The target was a bacterial DUF433 domain-containing protein, possibly just one domain of it. Its binding site was mostly helical, mixing hydrophobic side chains with arginines, and also included an acidic loop.

Target sequence: MTLAIVAEFAPLEANEDGVVLVGKTRVTLDTVVAVFNQGATAEEIAYRYPSLNLADIYATIAFYLKHQAEVEAYLQQRQQQAQEVRAMNQARFDPKGLRDRLLACRTEPEAC

The starting design, a 91-residue minibinder: SNPAFERQIDIFLALAKDFLDRLLRITARHRGDREAIERRGTRLIRETQAELGAKLARVPGATAADIQLVLDFMLDYMQSRFRKDRDAALQ

Modelled complex:
Amino acid sequence: MTLAIVAEFAPLEANEDGVVLVGKTRVTLDTVVAVFNQGATAEEIAYRYPSLNLADIYATIAFYLKHQAEVEAYLQQRQQQAQEVRAMNQARFDPKGLRDRLLACRTEPEAC
Amino acid sequence: SNPAFERQIDIFLALAKDFLDRLLRITARHRGDREAIERRGTRLIRETQAELGAKLARVPGATAADIQLVLDFMLDYMQSRFRKDRDAALQ
Repeated sequence: MTLAIVAEFAPLEANEDGVVLVGKTRVTLDTVVAVFNQGATAEEIAYRYPSLNLADIYATIAFYLKHQAEVEAYLQQRQQQAQEVRAMNQARFDPKGLRDRLLACRTEPEAC
Repeated sequence: SNPAFERQIDIFLALAKDFLDRLLRITARHRGDREAIERRGTRLIRETQAELGAKLARVPGATAADIQLVLDFMLDYMQSRFRKDRDAALQ
């Protein structure tokens, strides 16, 4: 007779690294929000990420719209951390030097 | 030039980059936690070495000697980087 109106949690769960995933899939909150902000509909997102069901996409978008400041702070921190990892590894990773050492090691065993 | 060895170097470089990315995440997440860094770092080295070996074995024309040379070089590289990053994360 009467529809029960119940509270439901957003289909969002952080993994052990603190990355928020959608609907128990490997698709991140970052991805869904980014594609939504580029103008994609929930249906277009479901097409591009078939592991996501449509209800979870709509629930994720609703959560984002209701908690915009918190979600954007989370995403900004993730973006900054990703940029720091890329910059740090670019400074630490010398592929030309490593290539040269391997080539020398093959022809001159002392160079290993 | 030797195309098979060049391909092996490309595989090595891709996995070395991936190793550095994963190692940095381990030390950042577990800063100050020696046991977690040692456990996760040792597992990362072992898994990366196994993946490298599997990929090198698939290179057409790769010799056993070249495969072993690249494997040895990678292991030394990973162990050296791991020790440096671990020590920095425990300061």

All structures and effects on binding described here were computed, with none measured in a laboratory. Each trial modified the baseline, meaning the best design up to that point.

In trial 1, the predicted effect of A16F+D66A was neither stronger nor weaker binding. The binder's new Phe16 reached target Phe93 and Leu98, while removing Asp66 from the binder cost a salt bridge to target Arg106. The two effects may have cancelled.

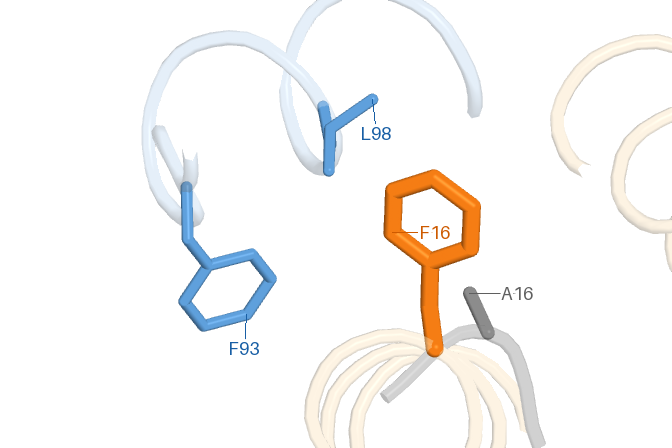
A16F near target Phe93 and Leu98, with the old side chain gray, the new one orange and target residues blue. Dashes in these pictures mark polar contacts in a single prediction; only those that persist from model to model count as bonds in the text.

Carrying F5V+L23R, the trial 2 complex was predicted to be far less stable than the baseline. Binder Phe5 had rested against target Leu102, Leu103 and Arg106, and binder Leu23 had grazed target Arg92. Lost packing or charge repulsion could have contributed, but no reliable pose emerged to check either.

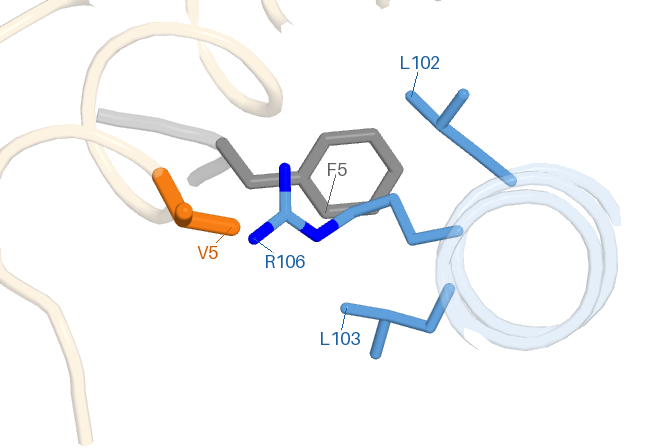
F5V with target Leu102, Leu103 and Arg106.

Trial 3's L20G+H30Y+R81Q variant was predicted to be the stronger binder and became the baseline. Binder Gly20 traded packing on target Phe93 for a backbone hydrogen bond to target Arg92. Binder Gln81 lay against that same arginine, plausibly relieving repulsion between positive charges, and binder Tyr30 hydrogen-bonded to target Glu16 and Asp17. No single change could be credited.

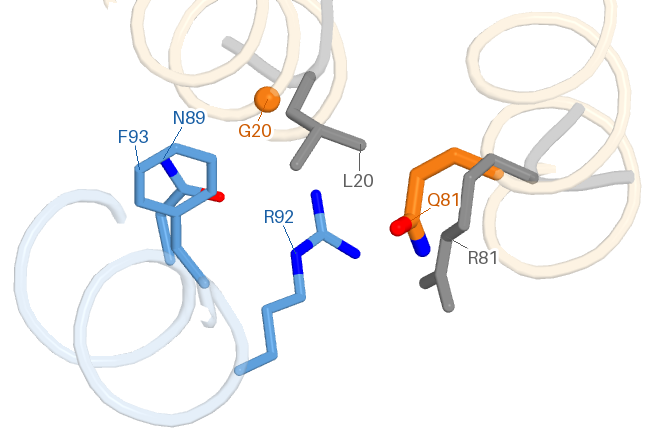
L20G+R81Q with target Asn89, Arg92 and Phe93.

With R29P+Q81N in trial 4, predicted binding went down. Binder Pro29 lost the arginine's hydrogen bond and packing with target Asp17, and the shorter binder Asn81 no longer reached target Arg92. Proline may also have disturbed the first helix.

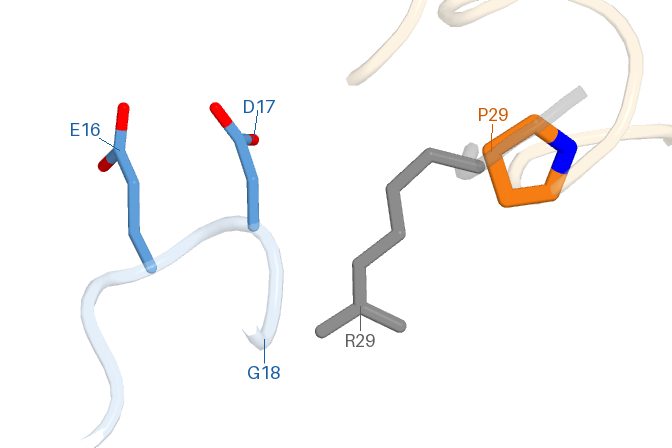
R29P beside target Glu16, Asp17 and Gly18.

L13A+R40V, placed in the baseline for trial 5, shifted predicted binding unfavorably. Binder Leu13 had covered target Pro95, Leu98 and Arg99, whereas alanine only brushed target Phe93. Binder Val40 gave up salt bridges to target Glu16 and Asp17, so either loss could have mattered.

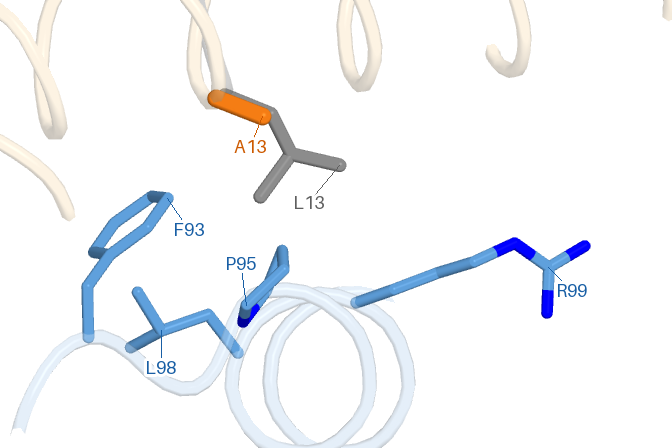
L13A with target Phe93, Pro95, Leu98 and Arg99.

The expected effect of L13R+V70F in trial 6 was about the same binding. Binder Arg13 still lay against target Pro95 and Leu98 and hydrogen-bonded to the proline's backbone, suggesting that its long aliphatic stem could stand in for leucine. Binder Phe70 touched target Leu102, as valine had.

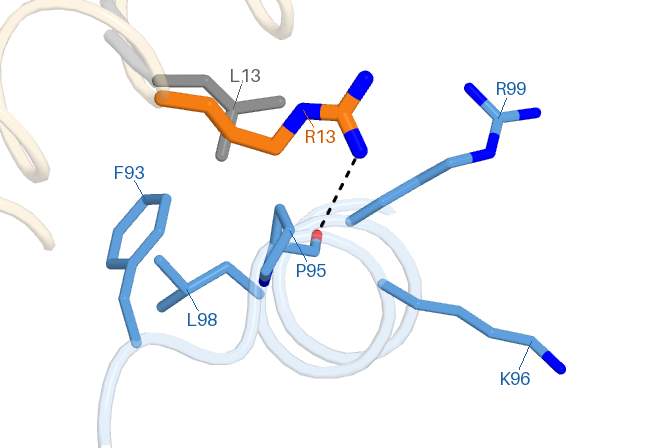
L13R among target Phe93, Pro95, Lys96, Leu98 and Arg99.

With D21I+R40A, the modelled complex in trial 7 appeared as stable as the baseline. Binder Ile21 exchanged a hydrogen bond to target Asn89 for added packing on target Val85. Binder Ala40 lost the salt bridges to the acidic loop, so these were apparently either dispensable or offset.

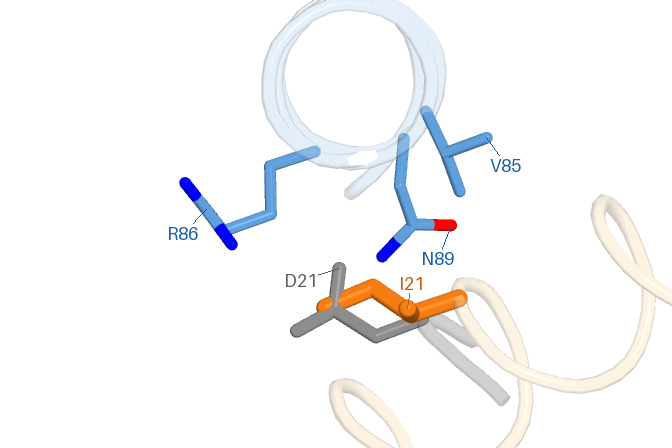
D21I with target Val85, Arg86 and Asn89.

The F5Y+K17L+R29N variant of trial 8 was predicted to be neither stronger nor weaker. Binder Tyr5 kept the ring's packing and hydrogen-bonded to the backbone of target Leu102. Binder Leu17 preserved lysine's contacts with target Asn89 and Phe93, neither of which required a charge. Binder Asn29 left target Asp17 for a hydrogen bond to target Gln81.

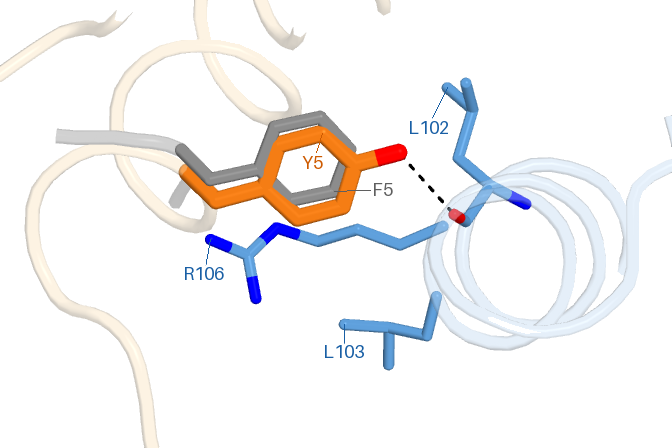
F5Y with target Leu102, Leu103 and Arg106.

When I9F+L24D was made in trial 9, predicted binding fell sharply, and the binder could not be placed reliably. Binder Ile9 had nestled against target Arg99, Leu102 and Leu103, and binder Leu24 against target Val85, Met88, Asn89 and Arg92. Burying aspartate's charge was a plausible cost, though the bulkier phenylalanine may also have fitted poorly.

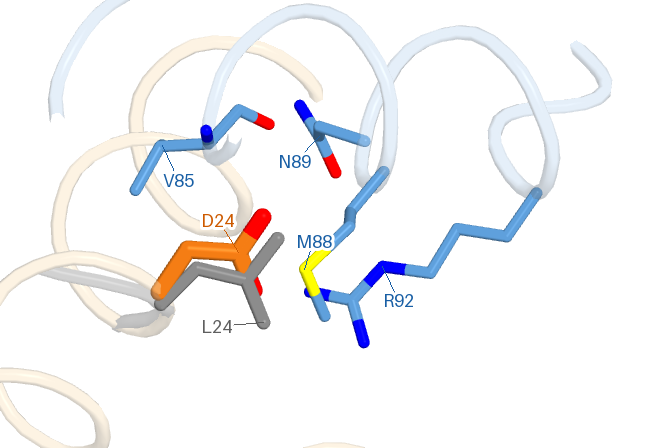
L24D laid onto the earlier design's pose, with target Val85, Met88, Asn89 and Arg92.

In trial 10, E6M+I9M+F12V left predicted binding where it was. Binder Met6 lost a salt bridge to target Arg99, while binder Met9 retained isoleucine's partners. Binder Val12 held target Leu102 but no longer reached target Leu98. This patch seemed to accept some variety in hydrophobic shape.

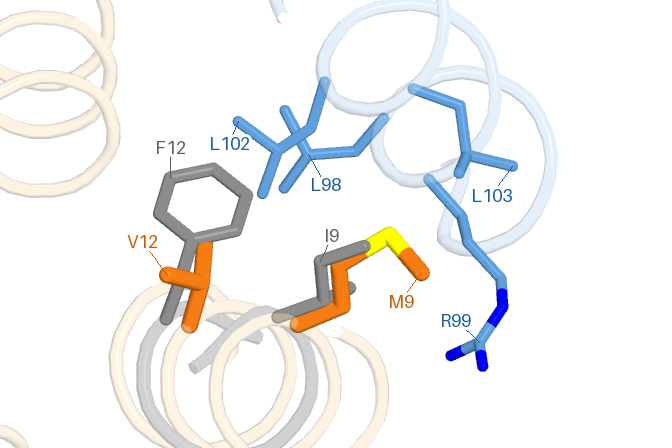
I9M+F12V with target Leu98, Arg99, Leu102 and Leu103.

In trial 11, F5Q+R25M was predicted to strengthen binding, and both changes were carried forward. Binder Met25 extended arginine's contact with target Val85 to target Gln81 and Ala82, an uncharged patch that plausibly suited a flexible hydrophobic chain. Binder Gln5 kept target Arg106 but let go of target Leu103. The changes were not separated, although a ring at binder position 5 was evidently not essential.

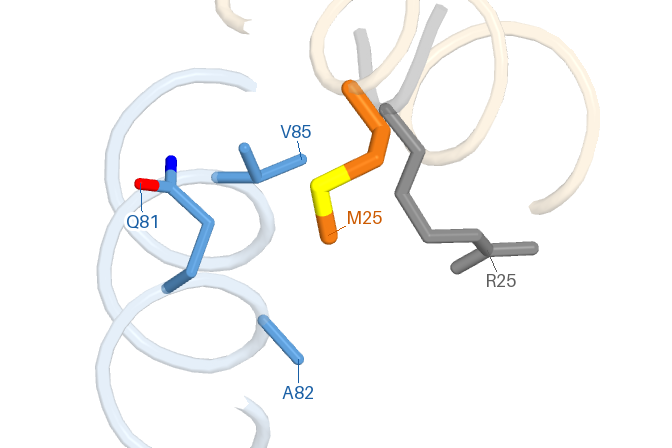
R25M with target Gln81, Ala82 and Val85.

Carrying L24K+R40K+Q81M, the computed complex in trial 12 appeared as stable as the new baseline. Binder Lys24 still packed against target Val85, Met88 and Arg92, presumably through its carbon chain, despite the nearby positive charge. Binder Lys40 preserved the salt bridges to the acidic loop, and binder Met81 stayed against target Arg92.

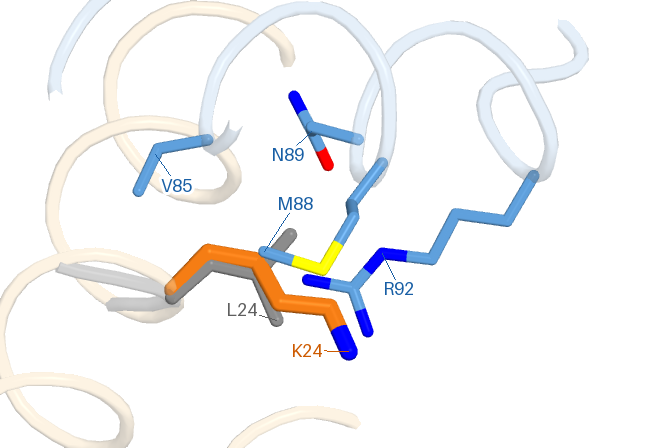
L24K with target Val85, Met88, Asn89 and Arg92.

Trial 13's L24I+R29H+R40N variant was predicted to be the weaker binder. Binder Ile24 kept leucine's partners and binder His29 still engaged the acidic loop, but binder Asn40 lost its position's salt bridges there. A similar loss had been tolerated in trial 7, so the contacts did not fully explain the drop.

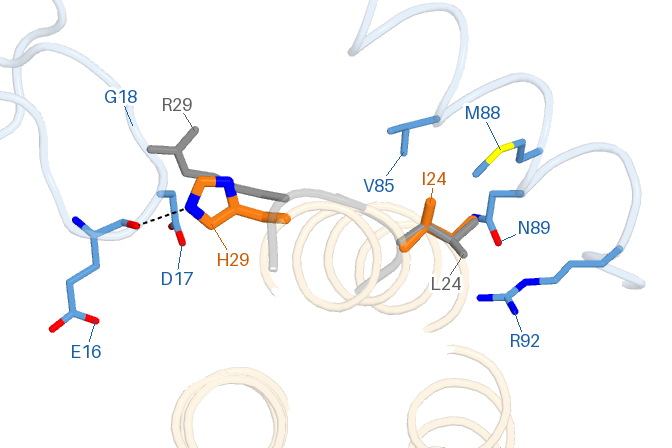
L24I+R29H with target Glu16, Asp17, Gly18, Val85, Met88, Asn89 and Arg92.

With D21I+A28R in trial 14, predicted binding stayed put. Binder Ile21 again swapped the hydrogen bond to target Asn89 for contact with target Val85. Binder Arg28 gained a salt bridge to target Glu84 and touched target Met88, while binder Met25 slipped off target Gln81. Gains and losses may have balanced.

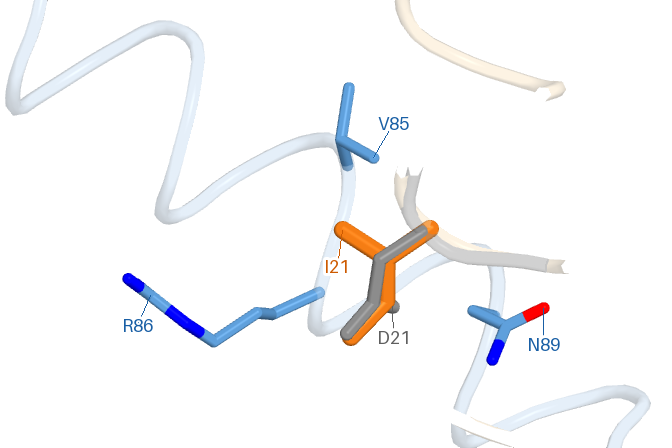
D21I beside target Val85, Arg86 and Asn89.

F12D+G20D+R39E, introduced in trial 15, shifted predicted binding very unfavorably and left no trustworthy pose. Binder Phe12 had covered target Leu98 and Leu102, a poor environment for aspartate. Binder Arg39 had paired with target Glu16, which glutamate would probably repel. Binder Asp20 added bulk and charge where glycine had skimmed target Asn89 and Arg92. Any of these could have contributed.

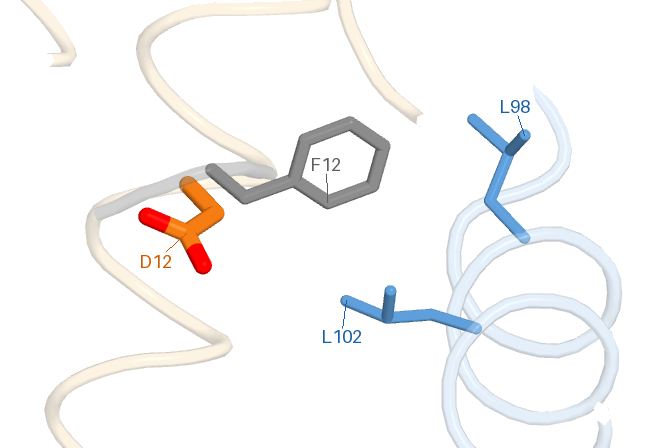
F12D laid onto the earlier design's pose, with target Leu98 and Leu102.

In trial 16, the effect of R29F+Y30H was that predicted binding got stronger, and this variant became the baseline. Binder Phe29 lay across target Asp17 and Gly18, giving up arginine's hydrogen bond. Binder His30, the starting residue restored, kept tyrosine's hydrogen bonds to target Glu16 and Asp17. A flat ring may have suited the backbone exposed at glycine, though neither change was tested alone.

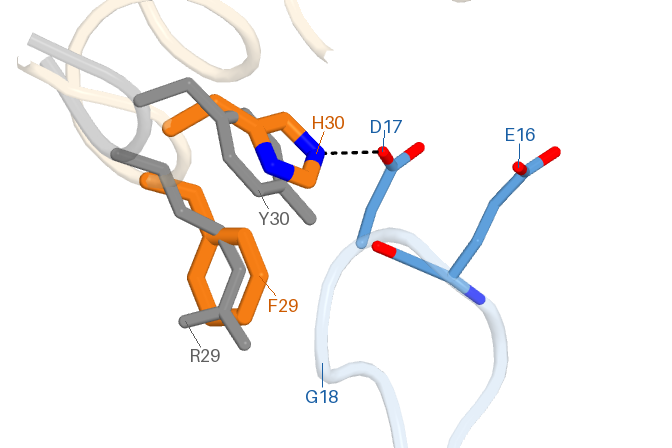
R29F+Y30H with target Glu16, Asp17 and Gly18.

With R43Q+F73R, the modelled complex in trial 17 appeared as stable as that baseline. Binder Gln43 lost a salt bridge to target Glu16, and binder Arg73 kept target Leu102 and Cys105 but left target Arg101. A salt bridge gained between binder Asp66 and target Arg106 may have helped compensate.

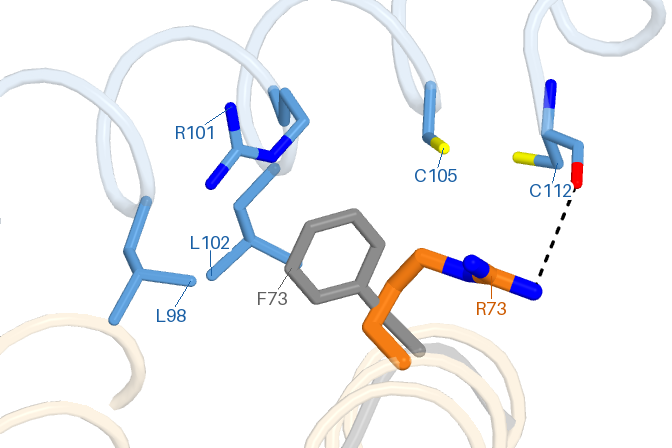
F73R with target Leu98, Arg101, Leu102, Cys105 and Cys112.

The L24A+R43A+D85N variant of trial 18 was predicted to bind more weakly. Binder Ala24 abandoned leucine's partners for target Ala82 and Arg86, while binder Ala43 and Asn85 lost salt bridges to target Glu16 and Arg92, respectively. Hydrogen bonds from binder Lys17 and Asp21 to target Asn89 also vanished, suggesting that the first helix had shifted.

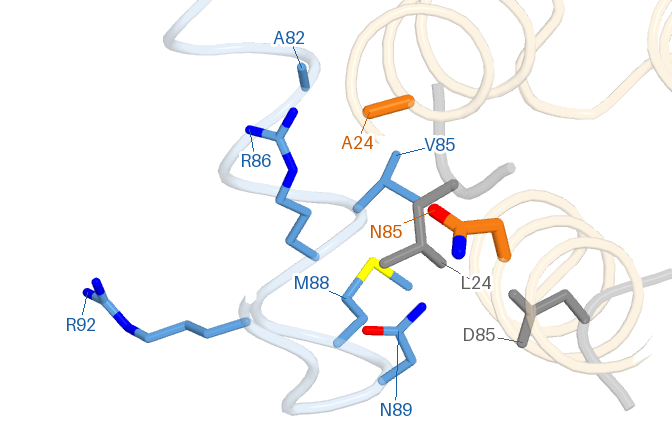
L24A+D85N with target Ala82, Val85, Arg86, Met88, Asn89 and Arg92.

The best design overall came from trial 16 and was predicted to bind far better than the start. Its net changes were F5Q+L20G+R25M+R29F+R81Q.

Final sequence: SNPAQERQIDIFLALAKDFGDRLLMITAFHRGDREAIERRGTRLIRETQAELGAKLARVPGATAADIQLVLDFMLDYMQSQFRKDRDAALQ

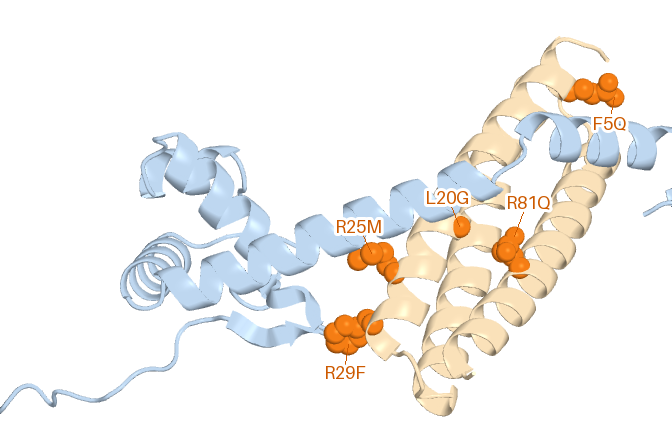
The whole final complex, with the target pale blue, the binder pale orange and side chains differing from the start as orange spheres.

The predictions favored an interface carried mainly by the binder's first helix. Binder positions 9 and 12 suited hydrophobic side chains facing target Leu98, Leu102 and Leu103, supported by Leu69, Val70, Phe73 and Tyr77 on the binder's third helix. Binder positions 13 and 24 suited leucine, and tolerated arginine and lysine, respectively, which offered long carbon chains. The best combination also placed glycine at binder position 20, methionine at 25 and phenylalanine at 29.

Among polar contacts, the favored designs had histidine or tyrosine at binder position 30 hydrogen-bonding to the acidic loop. Binder Arg39, Arg40 and Arg43 complemented that loop's charge, although individual salt bridges were sometimes expendable. Facing target Arg92, the preferred binder had a neutral residue at position 81 and aspartate at 85.

The predictions argued against acidic residues at binder positions 12, 20, 24 and 39, alanine at 13 or 24, proline at 29, and the pair F5V+L23R. Each of these came from a trial with several changes, so they are cautions about a position rather than isolated effects.